Interviewer: What is the target, and where does the binder sit?

Designer: It is a pectinesterase from the sedge Rhynchospora. The site spans strands and loops early in its sequence, plus the end of a helix and a loop near its C-terminus. Every structure and outcome here is predicted, and none is measured.

Interviewer: The target sequence is: MGFRNTAGAENHQAVALRISGDFGAFYKCRFDGFQDTLYTHTGRQFFRDCTVSGTIDFIFGNSAVVFQNCVIICNRPLDNQQNTITAHGRTDPNMKTGVVFQNCQIVADKALEADKAKLPSYLGRPWKLYSRAVIMESSIGDYIHPEGWFPWNGDFALKTLYFAEYGNTGPGASTAGRVKWGTFHVITKADATQFTAGAFINANNWLASTGVPNYLGFKA

The starting 89-residue minibinder is: DDDDEIKAFALLNLPDLGVKVTVRLVPKSPDSDELDVHIKVNGKPQVARMDEDGRLEHTFPSLDGKKLITLRLEVDDDGDHVTVSLEVH

Structure prediction before any mutation:
Amino acid sequence: MGFRNTAGAENHQAVALRISGDFGAFYKCRFDGFQDTLYTHTGRQFFRDCTVSGTIDFIFGNSAVVFQNCVIICNRPLDNQQNTITAHGRTDPNMKTGVVFQNCQIVADKALEADKAKLPSYLGRPWKLYSRAVIMESSIGDYIHPEGWFPWNGDFALKTLYFAEYGNTGPGASTAGRVKWGTFHVITKADATQFTAGAFINANNWLASTGVPNYLGFKA
Amino acid sequence: DDDDEIKAFALLNLPDLGVKVTVRLVPKSPDSDELDVHIKVNGKPQVARMDEDGRLEHTFPSLDGKKLITLRLEVDDDGDHVTVSLEVH
């Protein structure tokens, strides 16, 4: 199973990497694809100073995963499509899984930048009933639709998902136009603490042996 | 070795194949643009080298020996990132 998908947007579901193991760690790695680029299926993973690119659901799975100081790049999808960065697969409210972006840069590639007015991009959509995604301390580009989040199908998961934003910056960071789902939250620092690398993936001791740069709390 | 700065790292835990792979790229010396590649499979160091184009291919068996795994590395054009791919046969 490879990390790179070179087939282009017309090949809809080509996974660059599927990770099912616990304690995955990645530093200065690049994951390029279109739909379904990075499948963090189960376990715990940490990504630092990585680059991930894609179009539809390109970071998906039911892991507990933290992306710290990463560049998240939306590529140009096909005409009449939209980008969805995350599609987290949490199925049960007692699962400790979710996808967290901390201090990431959320940007468009050159091709999407040219067409961003007609091809919308979203931070995520709920693949499974209790989907969980948190964007915190991150820079959000202007190409992210003001609603921020996209439904999967109808009202599926809209009463059970957990989507949250905290302390984000950039021209796309305003939450005034976000979806009106009761399960979307602008959270406090106190609530965001549970999603730090130390709290969410218990990163303390298992990252130390890797030599991967990290911080266990907030960036500042 | 006091200059243990890593340029890139991947730890891949592949339980269905019974392998844990670490890939660590480090400078050959503190000021060098040349990189050494350190690959371990289940803790065992592997013999593999980057070619002159910054590419590496290394094949090893799954734990039960029923599948072959090919690891491919490519340092990107700016030298700041590595692309890592795995193929299972």
């Amino acid at each position: 199973m490879g990390f790179r998908n070179t087939a282009g947007a017309e090949n809809h579901q080509a996974v660059a990497l599927r990770i099912s193991g616990d304690f995955g760690a990645f530093y200065k790695c690049r994951f390029d694809g279109f739909q379904d680029t990075l499948y963090t299926h189960t376990g715990r993973q940490f990504f630092r100073d990585c680059t991930v690119s894609g179009t539809i659901d390109f970071i998906f799975g039911n892991s507990a995963v933290v992306f710290q100081n990463c560049v998240i790049i939306c590529n140009r999808p096909l005409d009449n499509q939209q980008n969805t960065i995350t599609a987290h697969g949490r199925t049960d409210p007692n699962m400790k899984t979710g996808v967290v972006f901390q201090n990431c840069q959320i940007v468009a590639d050159k091709a999407l930048e040219a067409d961003k007015a007609k091809l919308p991009s979203y931070l995520g959509r709920p693949w499974k009933l209790y989907s969980r995604a948190v964007i915190m301390e991150s820079s959000i580009g202007d190409y992210i639709h003001p609603e921020g989040w996209f439904p999967w199908n109808g009202d599926f998961a809209l009463k059970t998902l957990y989507f949250a934003e905290y302390g984000n910056t950039g021209p796309g960071a305003s939450t005034a136009g976000r979806v009106k789902w009761g399960t979307f939250h602008v959270i406090t620092k106190a609530d965001a603490t549970q999603f730090t690398a130390g709290a969410f993936i218990n990163a303390n001791n298992w990252l130390a042996s890797t030599g991967v740069p990290n911080y266990l709390g907030f960036k500042a | 070795d006091d200059d243990d700065e890593i340029k890139a790292f991947a730890l891949l835990n592949l339980p269905d194949l019974g392998v844990k792979v670490t890939v660590r790229l480090v400078p050959k010396s503190p000021d060098s643009d040349e990189l050494d590649v350190h690959i371990k499979v289940n803790g065992k160091p592997q013999v593999a080298r980057m070619d002159e184009d910054g590419r590496l291919e290394h094949t090893f068996p799954s734990l039960d020996g029923k599948k072959l795994i090919t690891l491919r590395l490519e340092v990107d054009d700016d030298g700041d990132h590595v692309t890592v791919s795995l193929e299972v046969h």

How do they meet?

Designer: Mainly through binder strands 1 and 6, which form backbone hydrogen bonds with the target. In strand 1, Phe9 bonds to the backbone of target Tyr27 and rests against target Ala25, Thr210 and Val212. Each step alters the best binder so far, called the reference.

Interviewer: What does Ala8Arg/Phe9Ile/Glu87Gln do?

Designer: Computed binding goes down sharply, and the binder cannot be placed reliably. In the reference, Ala8 grazes target Tyr27 and Lys28, and Glu87 grazes target Met1. Losing the well-packed Phe9 ring is a plausible cause, but the substitutions are not separated.

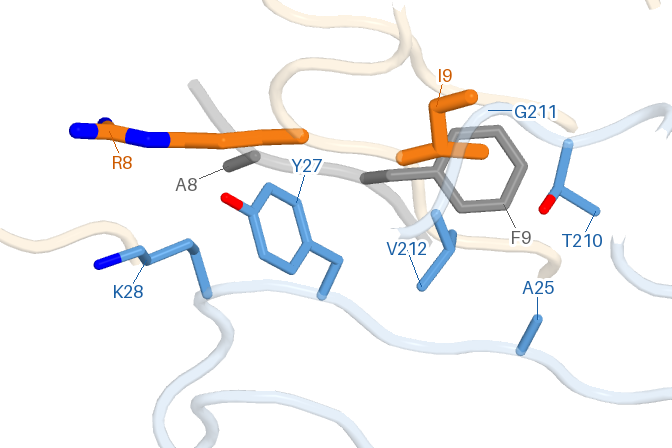
Phe9Ile and Ala8Arg overlaid on the earlier pose, with old side chains gray, new ones orange, and target Ala25, Tyr27, Lys28, Thr210 and Val212 blue. These views use one predicted model apiece and draw its polar contacts as dashes; only those that persist from model to model count as bonds in the text.

Interviewer: And Lys7Val/Ala10Leu/Leu11Ile?

Designer: It is expected to hurt badly, leaving no dependable pose. Beforehand, Lys7 brushes target Tyr27 and Lys28, Ala10 lies against target Phe26, and Leu11 pairs with the backbone of target Ala25. The new side chains may fit this strand pairing poorly, despite being hydrophobic.

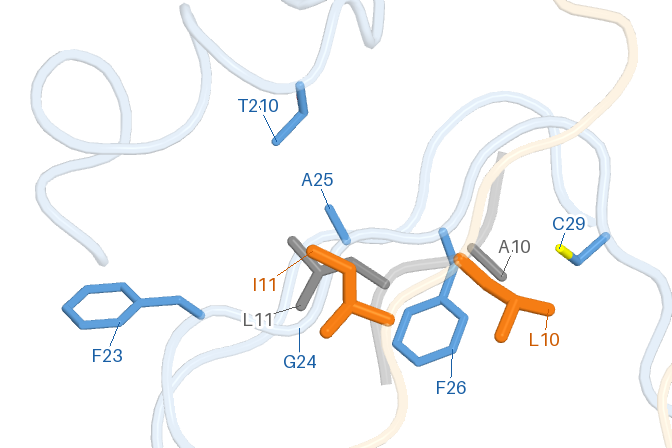
Leu11Ile and Ala10Leu with target Phe23, Gly24, Ala25 and Phe26.

Interviewer: What about Ile6Leu/Ser85Arg/Leu86Met?

Designer: The modelled interaction gets stronger, and this becomes the reference. Ile6 touches target Tyr27 and Gly211, while Leu6 here keeps only Tyr27. Position 85 loses its light contact with target Gly2 and Phe3, and position 86 its backbone bond to Gly2. These contacts don't explain the gain.

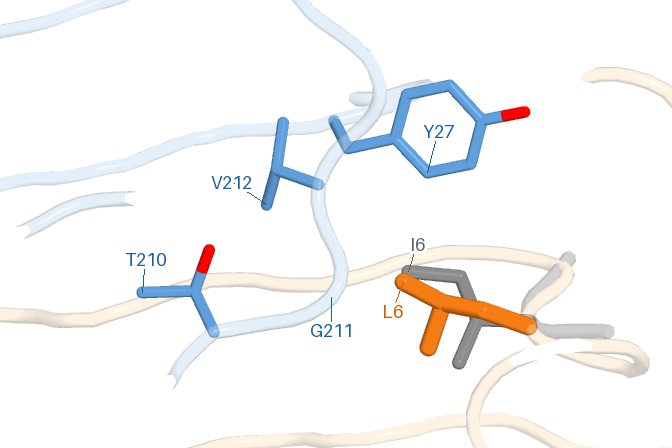
Ile6Leu with target Tyr27, Thr210, Gly211 and Val212.

Interviewer: How does Phe9Ile/Leu14Phe/Val82Ala fare?

Designer: It is far inferior by the score, with no trustworthy placement. The Phe9 ring goes again, while Leu14 has no lasting contact to lose. Val82 bonds to the backbones of target Lys28 and Arg30, and alanine, a poorer strand former, might loosen that pairing too.

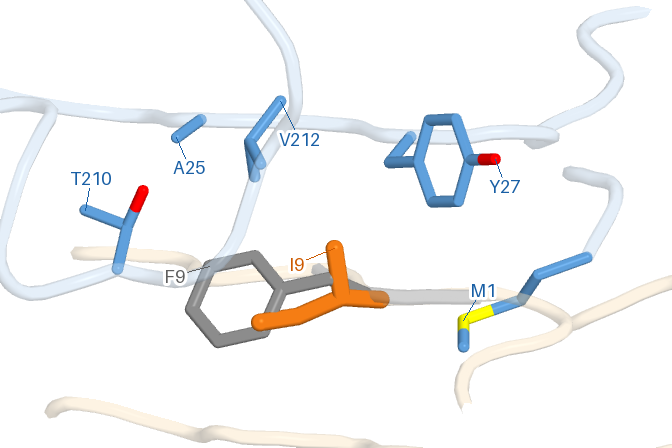
Phe9Ile with target Ala25, Tyr27, Thr210 and Val212.

Interviewer: What happens with Ala10Met/Glu74Lys?

Designer: Computed binding goes up, and both are carried forward. Met10 lies against target Phe26 as alanine does, perhaps covering the ring more fully. Glu74, initially salt-bridged to target Arg4, has no steady partner by now, and neither does Lys74. Binder Leu12 also moves from target Leu17 and Phe26 to Ile19. Neither substitution can take sole credit.

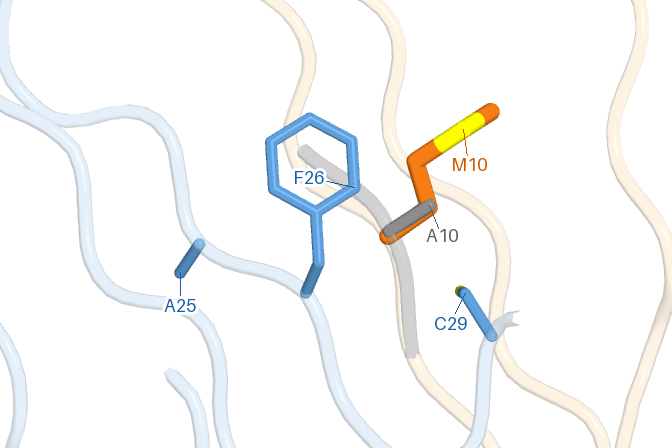
Ala10Met with target Ala25, Phe26 and Cys29.

Interviewer: And Phe9Arg/Leu11Glu/Arg85Lys?

Designer: That is predicted to destabilize the complex severely, and no clear pose emerges. Arg85 has no firm contact in the reference, but Phe9 and Leu11 both meet target Ala25. Placing charges on that largely nonpolar patch probably costs them water without supplying partners.

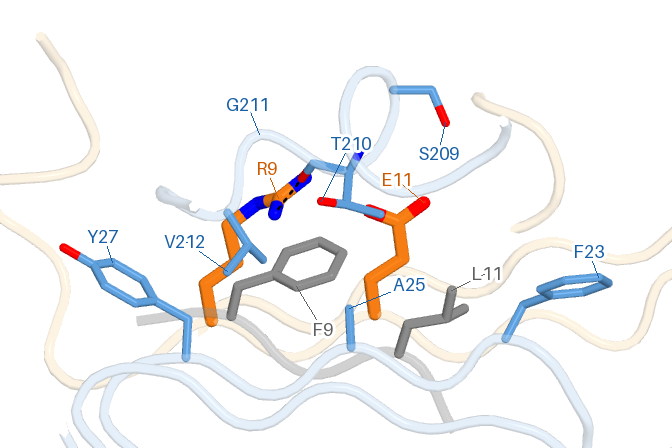
Phe9Arg and Leu11Glu with target Phe23, Ala25, Tyr27, Thr210 and Val212.

Interviewer: What does Ala8Asp/Pro15Asp give?

Designer: A much weaker modelled interaction, with the pose uncertain. Ala8 skims target Tyr27 and Lys28, and Pro15 nestles against target Ser20 and Gly21. Proline's rigid ring may shape the binder loop, and aspartate suits strands poorly, so either substitution could be responsible.

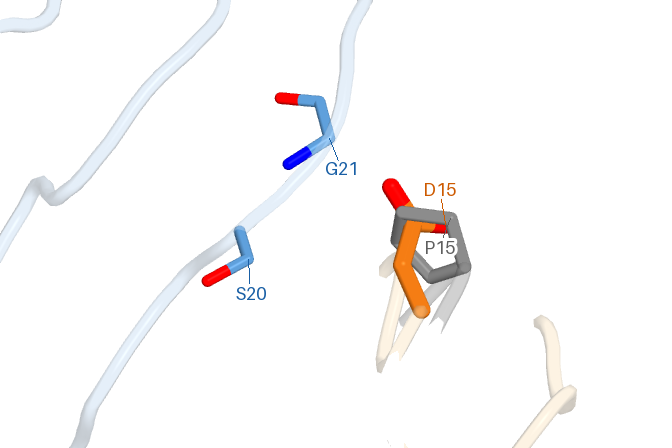
Pro15Asp with target Ser20 and Gly21.

Interviewer: How about Phe9Asn/Val82Ile?

Designer: Computed binding drops steeply, and the binder finds no convincing position. Small, polar asparagine is unlikely to replace the ring's packing against target Ala25, Thr210 and Val212. Isoleucine could keep Val82's backbone bonds in principle, though its extra bulk may contribute.

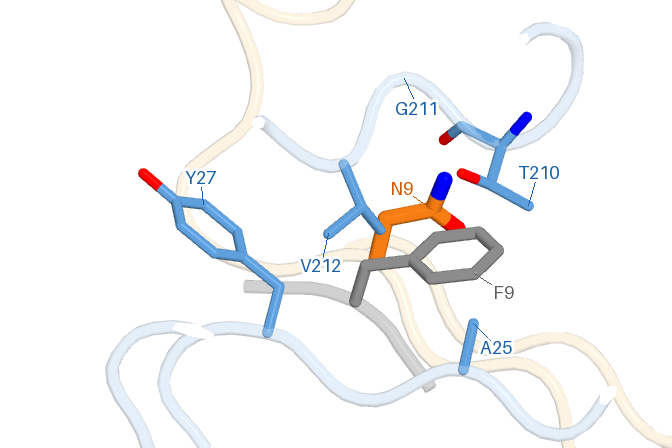
Phe9Asn overlaid on the earlier pose, with target Ala25, Tyr27, Thr210 and Val212.

Interviewer: What comes of Pro15Val/Asp16Glu/Asp76Met?

Designer: It is expected to hurt greatly. The pose shifts, and Val15 only grazes target Ser20 and Gly21, where proline sits snugly. Glu16 keeps aspartate's salt bridge to target Arg18, and Met76 turns a glancing contact with target Arg30 into packing, but binder His81 loses target Cys50. The added contact apparently cannot offset the disturbance.

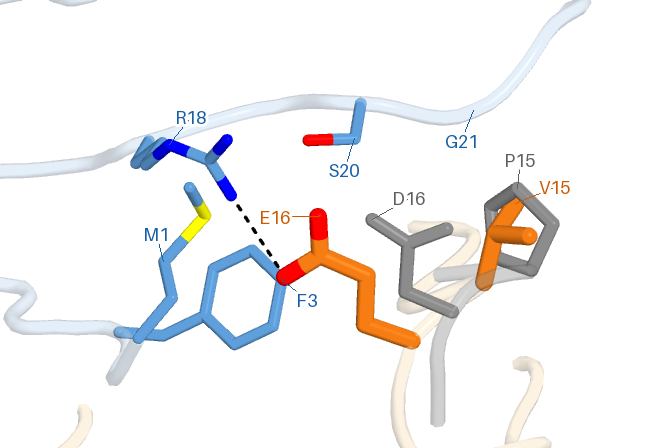
Asp16Glu and Pro15Val with target Arg18, Ser20 and Gly21.

Interviewer: And Leu12Lys/Arg85Asn?

Designer: The modelled interaction gets far weaker, without a reliable pose. Leu12 leans on target Ile19, whereas Arg85 has no consistent partner. I suspect the charge introduced beside a hydrophobic residue, though this step doesn't isolate it.

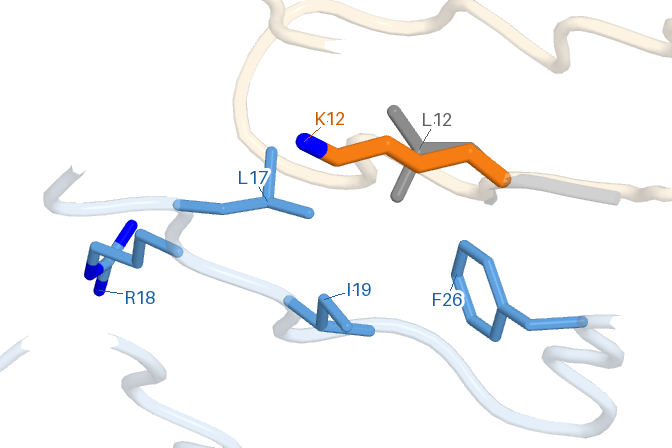
Leu12Lys overlaid on the earlier pose, with target Leu17, Arg18, Ile19 and Phe26.

Interviewer: What does Leu14Ala do by itself?

Designer: Computed binding goes down. Leucine only brushes target Arg18, and alanine loses even that. The larger side chain may also support the binder's own strand, since so faint a contact explains little.

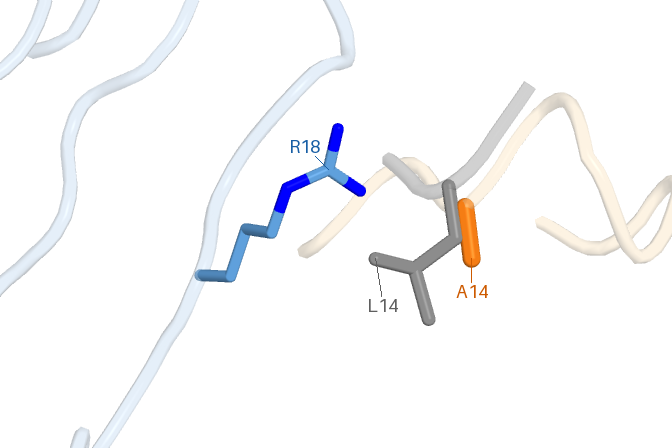
Leu14Ala with target Arg18.

Interviewer: And Val47Pro?

Designer: Computed binding is essentially unchanged, so the reference stays. Neither residue makes lasting contact with the target, and this binder loop seems to accommodate proline.

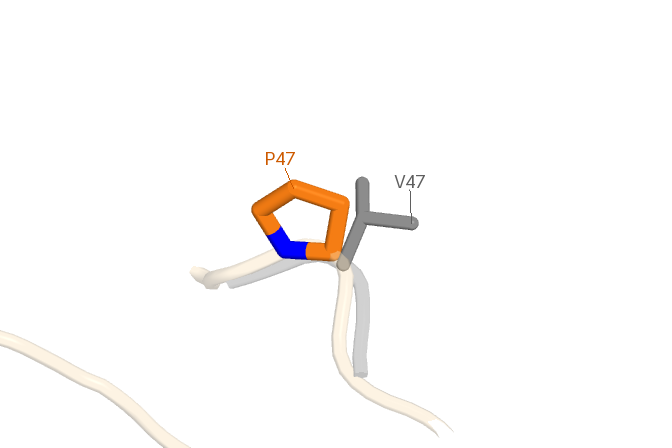
Val47Pro, with no target residue near enough to draw.

Interviewer: What about Phe9Lys?

Designer: It is predicted to destabilize the complex drastically, leaving no credible pose. Here the loss traces to position 9 alone. A flexible, charged chain presumably cannot replace a flat ring against target Ala25, Thr210 and Val212. A need for that ring also fits the steps containing isoleucine, arginine and asparagine there.

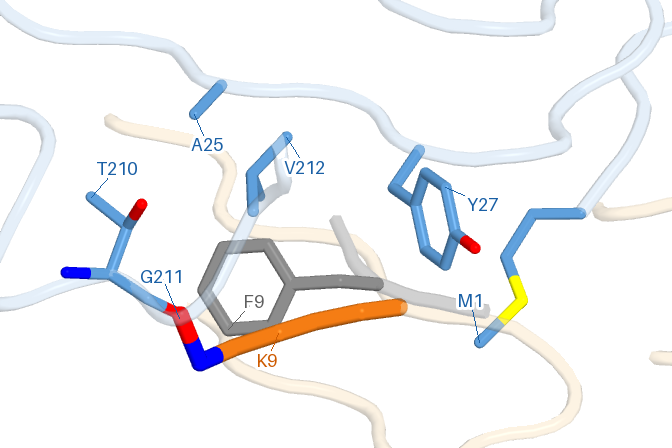
Phe9Lys with target Ala25, Tyr27, Thr210 and Val212.

Interviewer: How does Leu6Lys/Ala8Ser compare?

Designer: By the score it is greatly inferior, and its placement is unresolved. In the current reference, Leu6 touches both Tyr27 and Gly211 of the target, and Ala8 lies lightly against target Tyr27 and Lys28. Both substitutions add polarity around the tyrosine, which may prefer nonpolar neighbours.

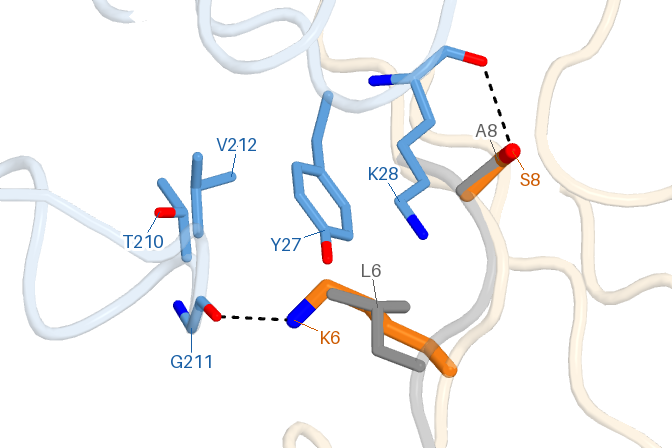
Leu6Lys and Ala8Ser with target Tyr27, Lys28 and Gly211.

Interviewer: And Asp1Pro/Lys7Ala/Arg85Glu?

Designer: That is expected to hurt. Position 1 stays out of contact, Ala7 grazes target Tyr27 and Lys28 as lysine does, and Glu85 gains a faint touch on target Gly2. The charge changes might matter, but the contacts offer no clear reason.

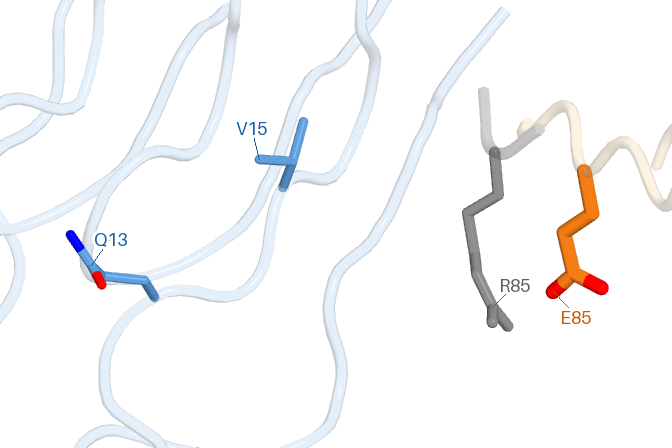
Arg85Glu with target Gln13 and Val15.

Interviewer: What does His81Met do?

Designer: It is predicted to stabilize the complex and joins the reference. Histidine contacts target Lys28 and Cys50 and hydrogen-bonds to the backbone of target Asp49. Methionine instead lies along target Lys28, Cys29 and Arg30. Binder Ala8, Val82 and Arg85 gain packing against target Lys28, Cys29 and Ala16, respectively, while binder Arg24 loses its bond to the backbone of target Thr210. Closer packing seems to outweigh the lost hydrogen bonds.

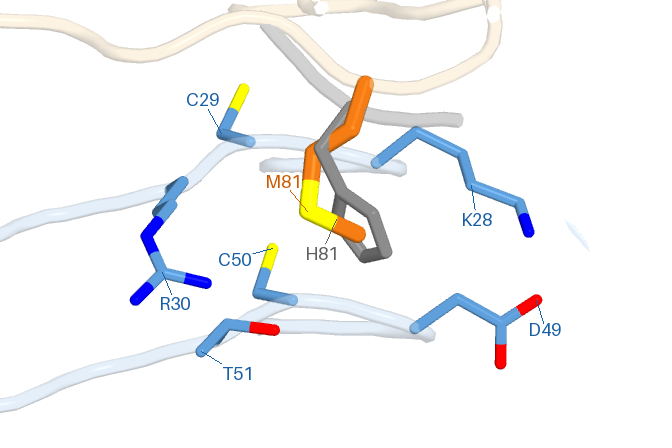
His81Met with target Lys28, Cys29, Arg30, Asp49 and Cys50.

Interviewer: And Met81Leu?

Designer: Computed binding falls a long way. Leucine still meets target Lys28 and Arg30 but misses Cys29, and the packing just gained by binder Ala8, Val82 and Arg85 disappears. Both residues are hydrophobic, so methionine's longer, unbranched shape probably makes the difference.

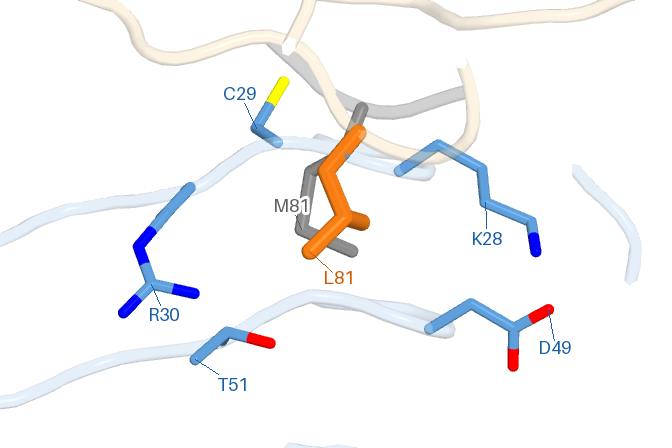
Met81Leu with target Lys28, Cys29 and Arg30.

Interviewer: Which design is best overall?

Designer: The one carrying Ile6Leu/Ala10Met/Glu74Lys/His81Met/Ser85Arg/Leu86Met. It is far superior to the start by the score, and its interface is confidently predicted. Its sequence is: DDDDELKAFMLLNLPDLGVKVTVRLVPKSPDSDELDVHIKVNGKPQVARMDEDGRLEHTFPSLDGKKLITLRLKVDDDGDMVTVRMEVH

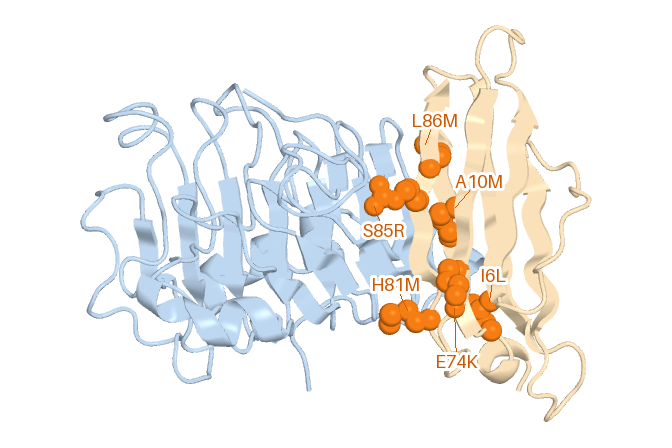
The final complex, with the target pale blue, the binder pale orange, and side chains that differ from the start as orange spheres.

Interviewer: So what does this target want from a binder?

Designer: The predictions favor two strands bonded to the target's backbone and reinforced by nonpolar packing. Along binder strand 1, that means aromatic Phe9 against target Ala25, Thr210 and Val212, Met10 on target Phe26, and hydrophobic Leu12 against target Leu17 and Ile19. Binder Leu6, Ala8 and Pro15 add flanking contacts, though the evidence for them, as for positions 10 and 12, comes from combined substitutions.

Just before binder strand 6, flexible methionine is favored at position 81, reaching target Cys29. Binder Val82 and Val84 pair with the backbone around target Arg30 and also cover Cys29. In the final model, binder Arg85 bonds to the backbone of target Asp32, while binder Met86 pairs with target Ala16 and rests on target Leu17.

The predictions argue against replacing Phe9, putting charged or polar side chains at the nonpolar contacts in and around strand 1, trimming Leu14 to alanine, or treating leucine as interchangeable with methionine at position 81.